Mutating a minibinder against a DUF3558 domain-containing protein

The target was a DUF3558 domain-containing protein from Galactobacter valiniphilus.

Target sequence: MALPLATALGGCVQASPVADVAASNPAGDPRALELCRQAGQAMLPSTEGLSVVADDALLIEGDATNEGQLRCTWASAGEPVLGLSVVDREDTPVLDLDNPLYRTDPRVQGGAVIVGAEGETLAEVGGVSAHFPERTLGLTIAGQAGQQLLGETSVTDAVGLLVDVSGAIAELK

Starting binder sequence: MKPLLKYLRKRVRTVPPGSGYKLVIAEIRYAAKKGLLSREELKEIISYAKEVFRKRGLPPEAIEALEELEEEI

Predicted starting complex, target first:
């Protein structure tokens, strides 16, 4: 007996269409853009010369059964500089702290900090994620402009920027 | 769907540009090393990540990293 062709046709992905997560609106979702702008103001002393990439900004608002998601990219002269990821979650994916890329920070109560590579600065690690109890926030830098903007920021200070963002987006709900 | 898999799919969808894919790959690699996802679930999340990264036009090194991870599994 052959299984239904529908099981075999799509491979293994049936639950979420990729189109829902790839922001394809060239003008951008105004709600995503506003949240991204406010997040940037919360974590940067100035956003002069930076623009949120409209067709990359993604917002999925949470509800009783779905958890919220935010994706922001800032660019300078059309080149990505900085990125932010926010993922609300109901379940706590407490990852094993034996991983050498994991760190602790008292401001991330009940969670962990993950870096992208060994090092002490954003230039060295590339990006930082902070696993707060109810959401994960991630910050990355890109390109030479990202290195110049935040490359010398310590991992500790980068976590502080994520704490500031977490406070700012909570107030906008 | 297993909670860890739901979480990883959300991390894939929100990956920022630059080296952000490295953070997600590290989480998937760790899940594989500790047996937290079956081989089938690992192939599923990697396939999903390739689709998302291609749709977003992320640099080829992000896709290459996923292909390398897939061969480790």
């Amino acid at each position: 007996m052959a299984l239904p062709l529908a099981t075999a046709l799509g491979g293994c992905v049936q639950a979420s269409p990729v189109a829902d997560v790839a922001a394809s609106n060239p003008a951008g979702d105004p709600r995503a853009l506003e949240l991204c702008r406010q997040a940037g103001q919360a974590m940067l002393p100035s956003t002069e010369g930076l623009s949120v990439v409209a067709d990359d900004a993604l917002l999925i608002e949470g509800d009783a059964t779905n958890e919220g998601q935010l994706r922001c990219t800032w660019a300078s002269a059309g080149e990505p500089v900085l990125g932010l990821s926010v993922v609300d979650r109901e379940d706590t994916p407490v990852l094993d702290l034996d991983n050498p890329l994991y760190r602790t920070d008292p401001r991330v109560q009940g969670g962990a900090v993950i870096v992208g590579a060994e090092g002490e600065t954003l230039a060295e690690v590339g990006g930082v994620s902070a696993h707060f109890p109810e959401r994960t926030l991630g910050l990355t830098i890109a390109g030479q402009a990202g290195q110049q903007l935040l490359g010398e920021t310590s991992v500790t200070d980068a976590v502080g920027l994520l704490v500031d963002v977490s406070g700012a987006i909570a107030e906008l709900k | 769907m297993k909670p860890l898999l739901k979480y990883l799919r959300k991390r894939v969808r929100t990956v920022p540009p630059g080296s952000g894919y490295k953070l997600v790959i590290a989480e998937i690699r760790y899940a594989a090393k500790k047996g937290l996802l079956s081989r089938e679930e690992l192939k599923e999340i990697i396939s999903y990540a390739k689709e998302v990264f291609r749709k977003r036009g992320l640099p080829p090194e992000a896709i290459e990293a996923l292909e390398e991870l897939e061969e480790e599994i």

All structures and binding outcomes described here were computed, and none was measured.

In step 1, the binder mutation T14V left predicted affinity about the same. Thr14, in helix 1, had hydrogen bonded to target Ser85. Valine, similar in shape but lacking a hydroxyl, lost that bonding and rested against target Leu70, Arg71 and Ser85. The starting design remained the template, the best design so far and the basis for the next mutation.

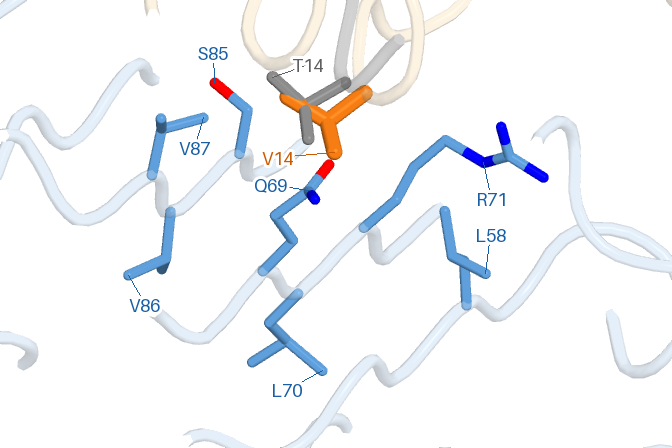
T14V is shown near target Arg71, Ser85 and Val87, with the old side chain gray, the new one orange and target residues blue. Dashes in these pictures mark polar contacts in a single prediction; the text goes by what most predictions agree on, which may be fewer bonds.

Step 2 combined R13L and K55L, and predicted affinity increased. In helix 1, Leu13 gave up arginine's hydrogen bond to target Gln69, touched target Asp20 and kept the backbone hydrogen bond to target Arg71. In helix 3, Lys55 had lain against target Val18 and Ala22, whereas leucine met Pro17, Val18 and Val21. That nonpolar patch plausibly suited leucine, although neither mutation was tested alone. Both entered the template.

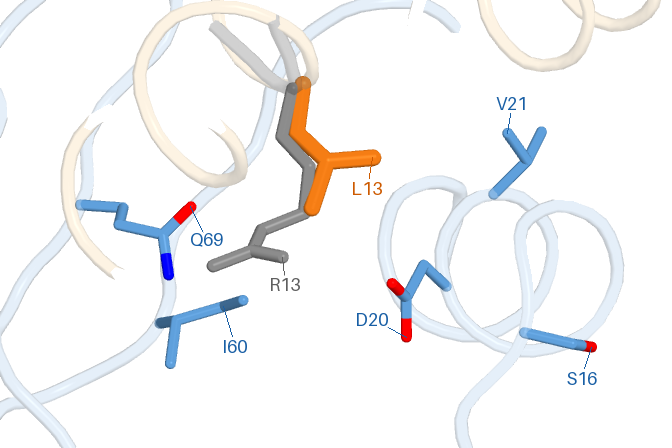
R13L is shown with target Asp20, Val21 and Gln69.

Step 3 repeated T14V on the new template, and the variant was predicted to bind more weakly. Valine again packed against target Leu70, Arg71 and Ser85, losing the Ser85 hydrogen bond and contact with Gln69 and Val87. Similar losses had been tolerated in step 1, so these contacts did not explain the different outcome. Thr14 stayed.

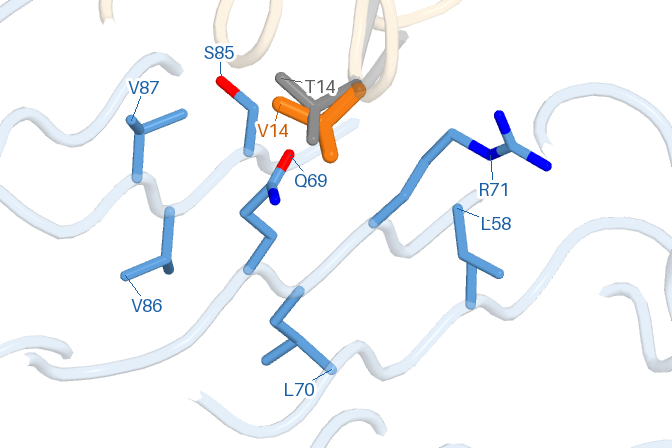
T14V is shown among target Gln69, Leu70, Arg71 and Ser85.

Step 4 paired P3S with A26S and made little difference to predicted affinity. Near the start of helix 1, Ser3 replaced proline's contact with target Glu90 by a hydrogen bond to target Asp91. In helix 2, Ser26 only grazed target Leu101, Tyr102 and Ile114, much as alanine had. Neither mutation was kept.

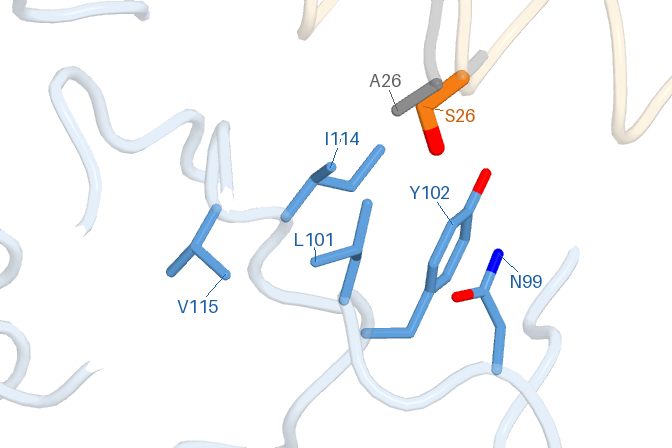
A26S is shown beside target Leu101, Tyr102 and Ile114.

With A26I in step 5, the binder was predicted to bind more tightly. Isoleucine packed against target Leu101, Tyr102, Ile114 and Gly116, a largely hydrophobic surface that alanine and serine had scarcely reached. The larger nonpolar side chain probably filled space that both small residues had left empty. Ile26 joined the template.

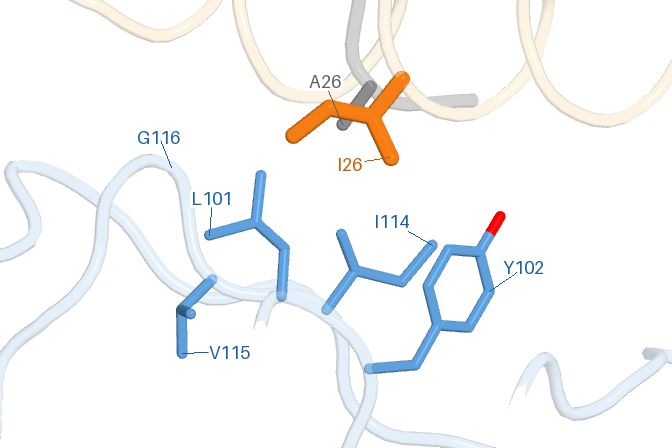
A26I is shown with target Leu101, Tyr102, Ile114 and Gly116.

Step 6 combined K10G and T14V, and predicted affinity decreased sharply. In the template, Lys10 had lain against target Gln69 and Val87, and Thr14 against target Arg71 and Val87. The variant could not be placed reliably on the target, so its contacts were unknown. Glycine removes a side chain and tends to destabilize helices, which may have compounded the loss of the threonine hydroxyl. Both mutations were discarded.

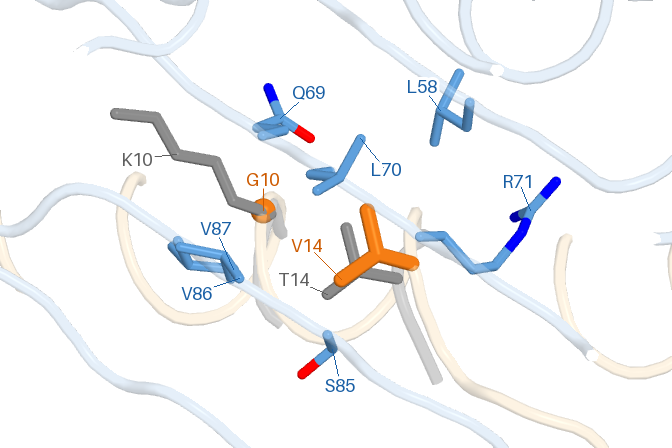
T14V and K10G are shown with the variant laid onto the earlier design's pose, near target Gln69, Arg71 and Val87.

In step 7, L13H and L55M together left predicted binding essentially unchanged. His13 traded leucine's contacts with target Asp20 and Leu58 for contact with Val21 and a hydrogen bond to Gln69. Met55 kept target Val18 but shifted from Pro17 and Val21 to Ala19 and Ala22. Binder Arg9 and Tyr48 lost their polar links to target Asp20, so gains and losses may have balanced. The template was retained.

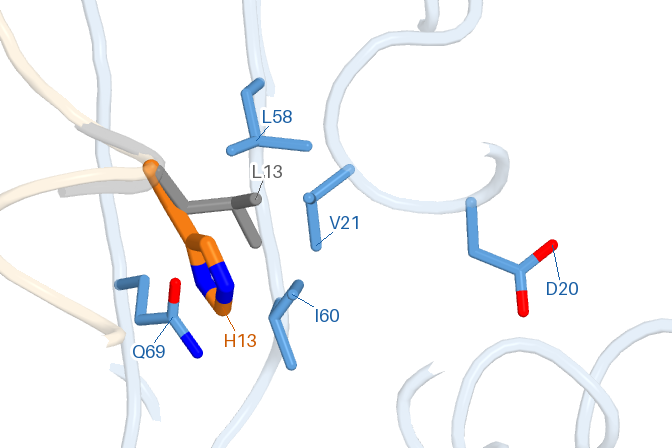
L13H is shown near target Asp20, Val21, Leu58 and Gln69.

Step 8 introduced L13A, which was predicted to bind about as tightly as the template. Alanine touched target Val21 in place of Asp20 and Leu58, and preserved the backbone hydrogen bond to target Arg71. A large side chain therefore seemed dispensable here, although the template kept Leu13.

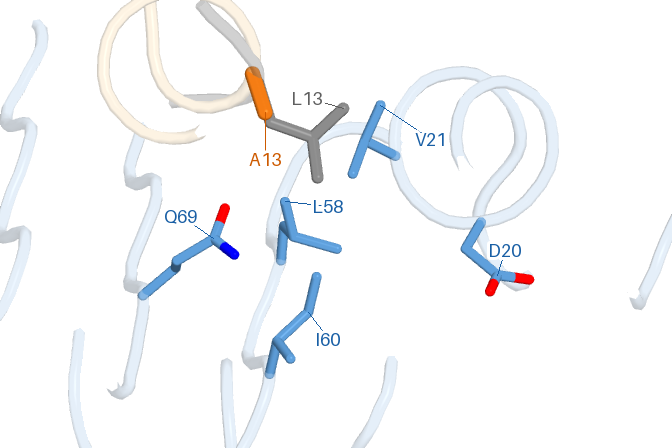
L13A is shown beside target Asp20, Val21 and Leu58.

The K6E variant of step 9 was predicted to bind far more weakly. Lys6, in helix 1, had only brushed target Glu90, and glutamate found no stable partner. The binder shifted, losing the backbone bond from Leu13 to target Arg71, along with the packing of Thr14 on target Val87 and Pro17 on target Thr73. Repulsion from acidic target residues such as Glu90 was a plausible cause, since charges act beyond direct contact. Lys6 was retained.

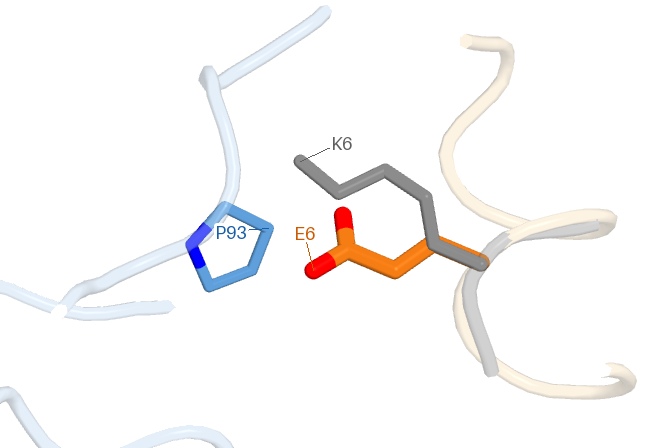
K6E is shown with target Pro93, with the old binder laid onto the new pose.

Step 10 paired P16M with R56K, and predicted affinity hardly moved. In the loop after helix 1, Pro16 had touched target Gly83, while methionine also reached Leu84, Ser85 and Gly138 through Thr140. In helix 3, Lys56 preserved the salt bridge to target Asp56 but lost arginine's packing against target Arg71. The broader loop contact brought no net benefit in this pairing, and neither mutation was adopted.

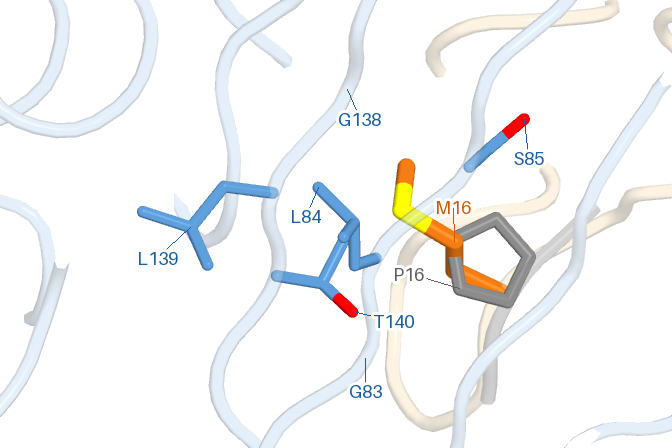
P16M is shown with target Gly83, Leu84, Ser85 and Thr140.

In step 11, Y7K decreased predicted affinity. Tyr7, in helix 1, had packed against target Val87, Arg89 and Thr136 and hydrogen bonded to Arg89, His131 and Thr136. Lysine kept a bond to target His131 and touched Glu90, but its flexible chain apparently could not replace the ring and its hydroxyl. Tyr7 stayed.

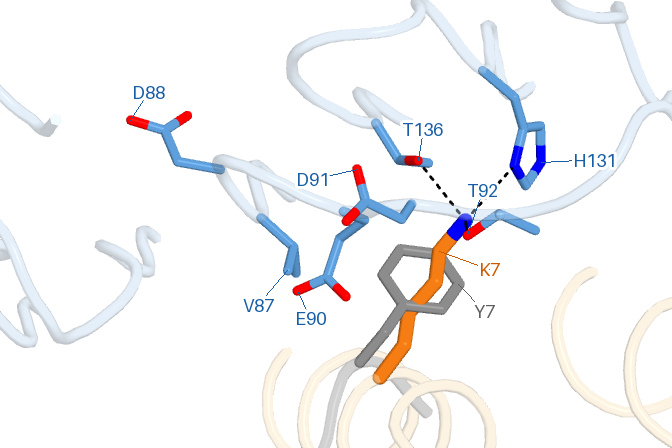
Y7K is shown among target Val87, Glu90, His131 and Thr136.

Step 12 tried Y7W, and the binder was predicted to bind much more weakly. Tryptophan lay against target Pro93, His131 and Thr136 but made none of tyrosine's hydrogen bonds. Together with the lysine result, this suggested that the site favored tyrosine's particular combination of shape and polarity. The template was unchanged.

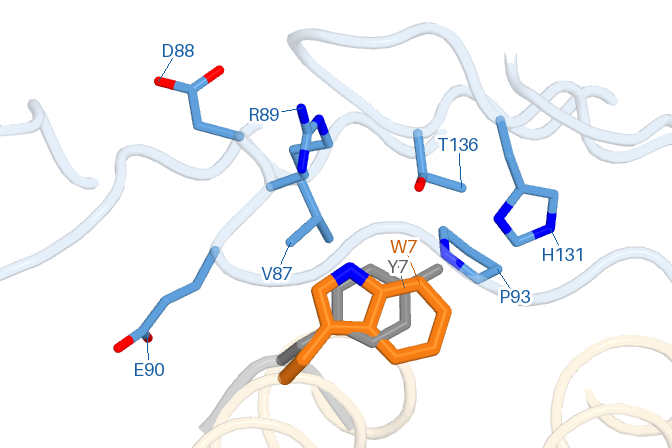
Y7W is shown near target Arg89, Pro93, His131 and Thr136.

Step 13 combined L13I and E27H, giving a large decrease in predicted affinity. Ile13 kept its contact with target Asp20 and its backbone bond to Arg71, exchanging Leu58 for Val21. In helix 2, Glu27 had rested against target Ile114 and His131, whereas histidine touched Val94 instead. The earlier tolerance at position 13 cast suspicion on E27H, but isoleucine's beta branching is less favorable in a helix, and the two effects were not separated. Neither mutation was kept.

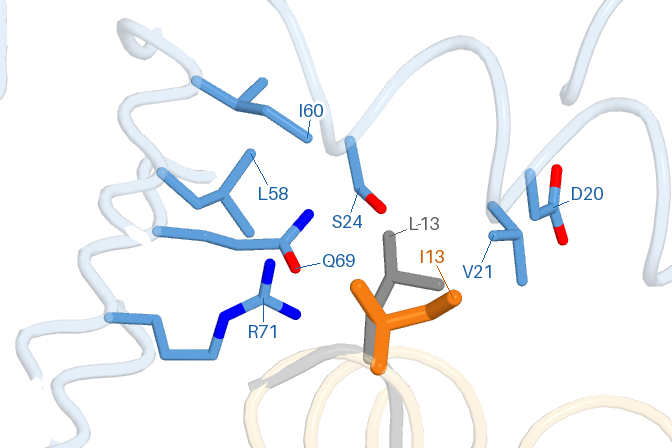
L13I is shown with target Asp20, Val21, Leu58 and Arg71.

In step 14, Y30V increased predicted affinity. Tyr30, in helix 2, had contacted target Val94, Asp96 and Tyr102, and valine retained the latter two. New contacts formed between binder Pro3 and target Asp91, binder Leu4 and target Val94, and binder Lys33 and target Asp96. Removing the bulky ring may have let both helices settle closer to the target. Val30 was carried forward.

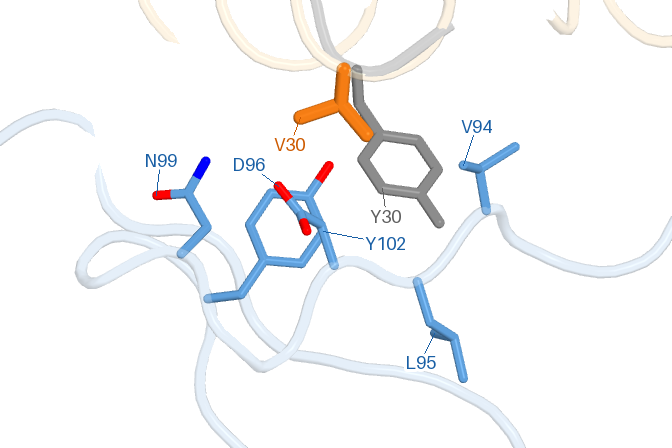
Y30V is shown beside target Val94, Asp96 and Tyr102.

Step 15 introduced V30D, with no appreciable change in predicted binding. Aspartate kept valine's partners and added a hydrogen bond to target Tyr102, perhaps offsetting the like charge of nearby target Asp96. This fitted the idea that compact size mattered more here than hydrophobicity. Val30 remained in the template.

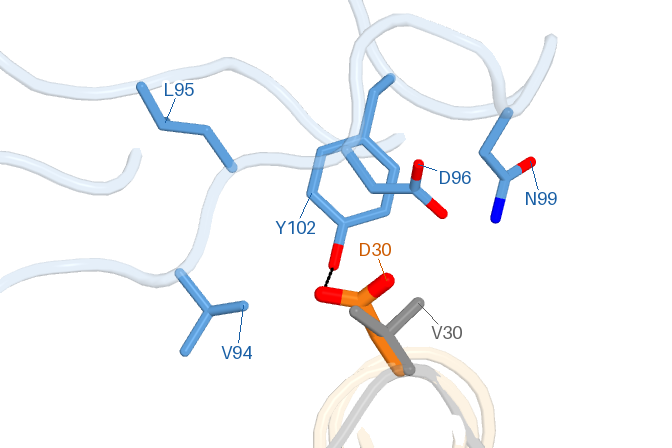
V30D is shown near target Asp96, Asn99 and Tyr102.

After K22A in step 16, predicted affinity stayed level. Lysine and alanine alike made only glancing contact with target Gly116, so this helix 2 side chain appeared to contribute little. The mutation was not adopted.

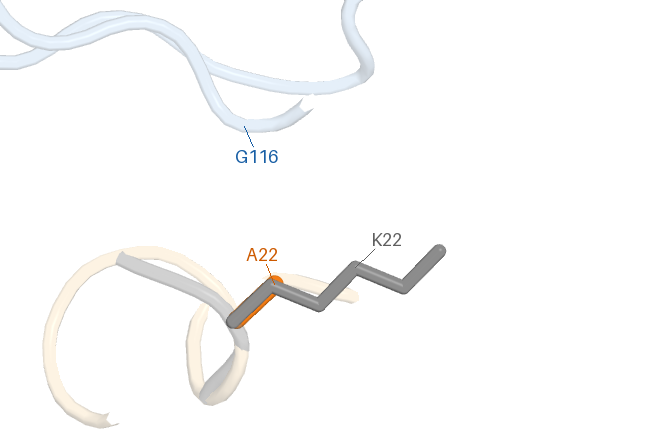
K22A is shown with target Gly116.

Step 17 tested L4F, and the variant was predicted to bind about as well as the template. Both side chains reached from helix 1 to target Val94, and the larger ring found no additional partner. Leu4 was kept.

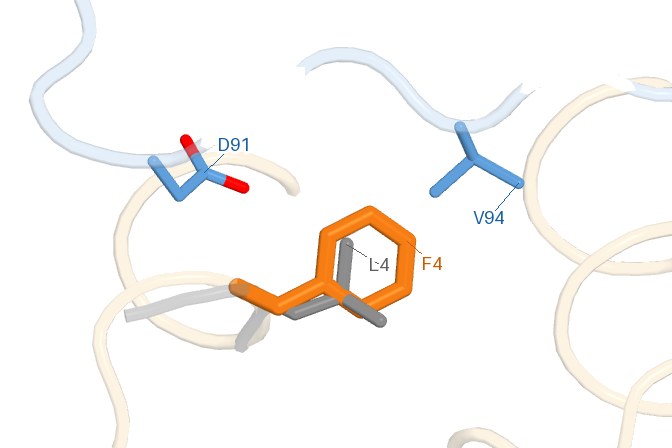
L4F is shown beside target Asp91 and Val94.

The best design overall was the template from step 14, carrying R13L, A26I, Y30V and K55L. It was predicted to bind far more tightly than the starting design, and its interface was modelled with confidence.

Final binder sequence: MKPLLKYLRKRVLTVPPGSGYKLVIIEIRVAAKKGLLSREELKEIISYAKEVFRLRGLPPEAIEALEELEEEI

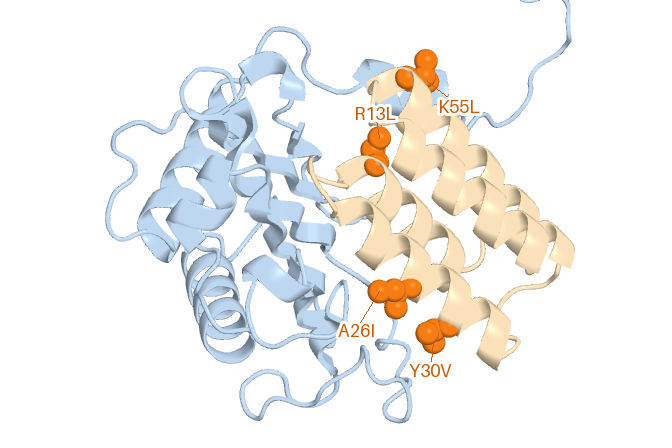
The whole final complex is shown with the target pale blue, the binder pale orange and the side chains that differ from the start as orange spheres.

Along binder helix 1, the predictions favored tyrosine at position 7, hydrogen bonded to target Arg89, His131 and Thr136, and threonine at 14, bonded to target Ser85. Lys6 and Lys10 supplied positive charge, both forming salt bridges with target Glu67 in the final model. Position 13 held target Arg71 through its backbone and accepted leucine or alanine, or histidine alongside Met55.

In helix 2, the predictions favored a sizable hydrophobic residue at 26 against target Leu101 and Ile114, and a compact residue at 30 beside target Asp96 and Tyr102. In helix 3, the best design placed leucine at 55 on target Pro17, Val18 and Val21, and a positive charge at 56 near target Asp56. The predictions argued against glutamate at 6, lysine or tryptophan at 7, valine at 14 and a bulky tyrosine at 30, as well as the pairs K10G with T14V and L13I with E27H.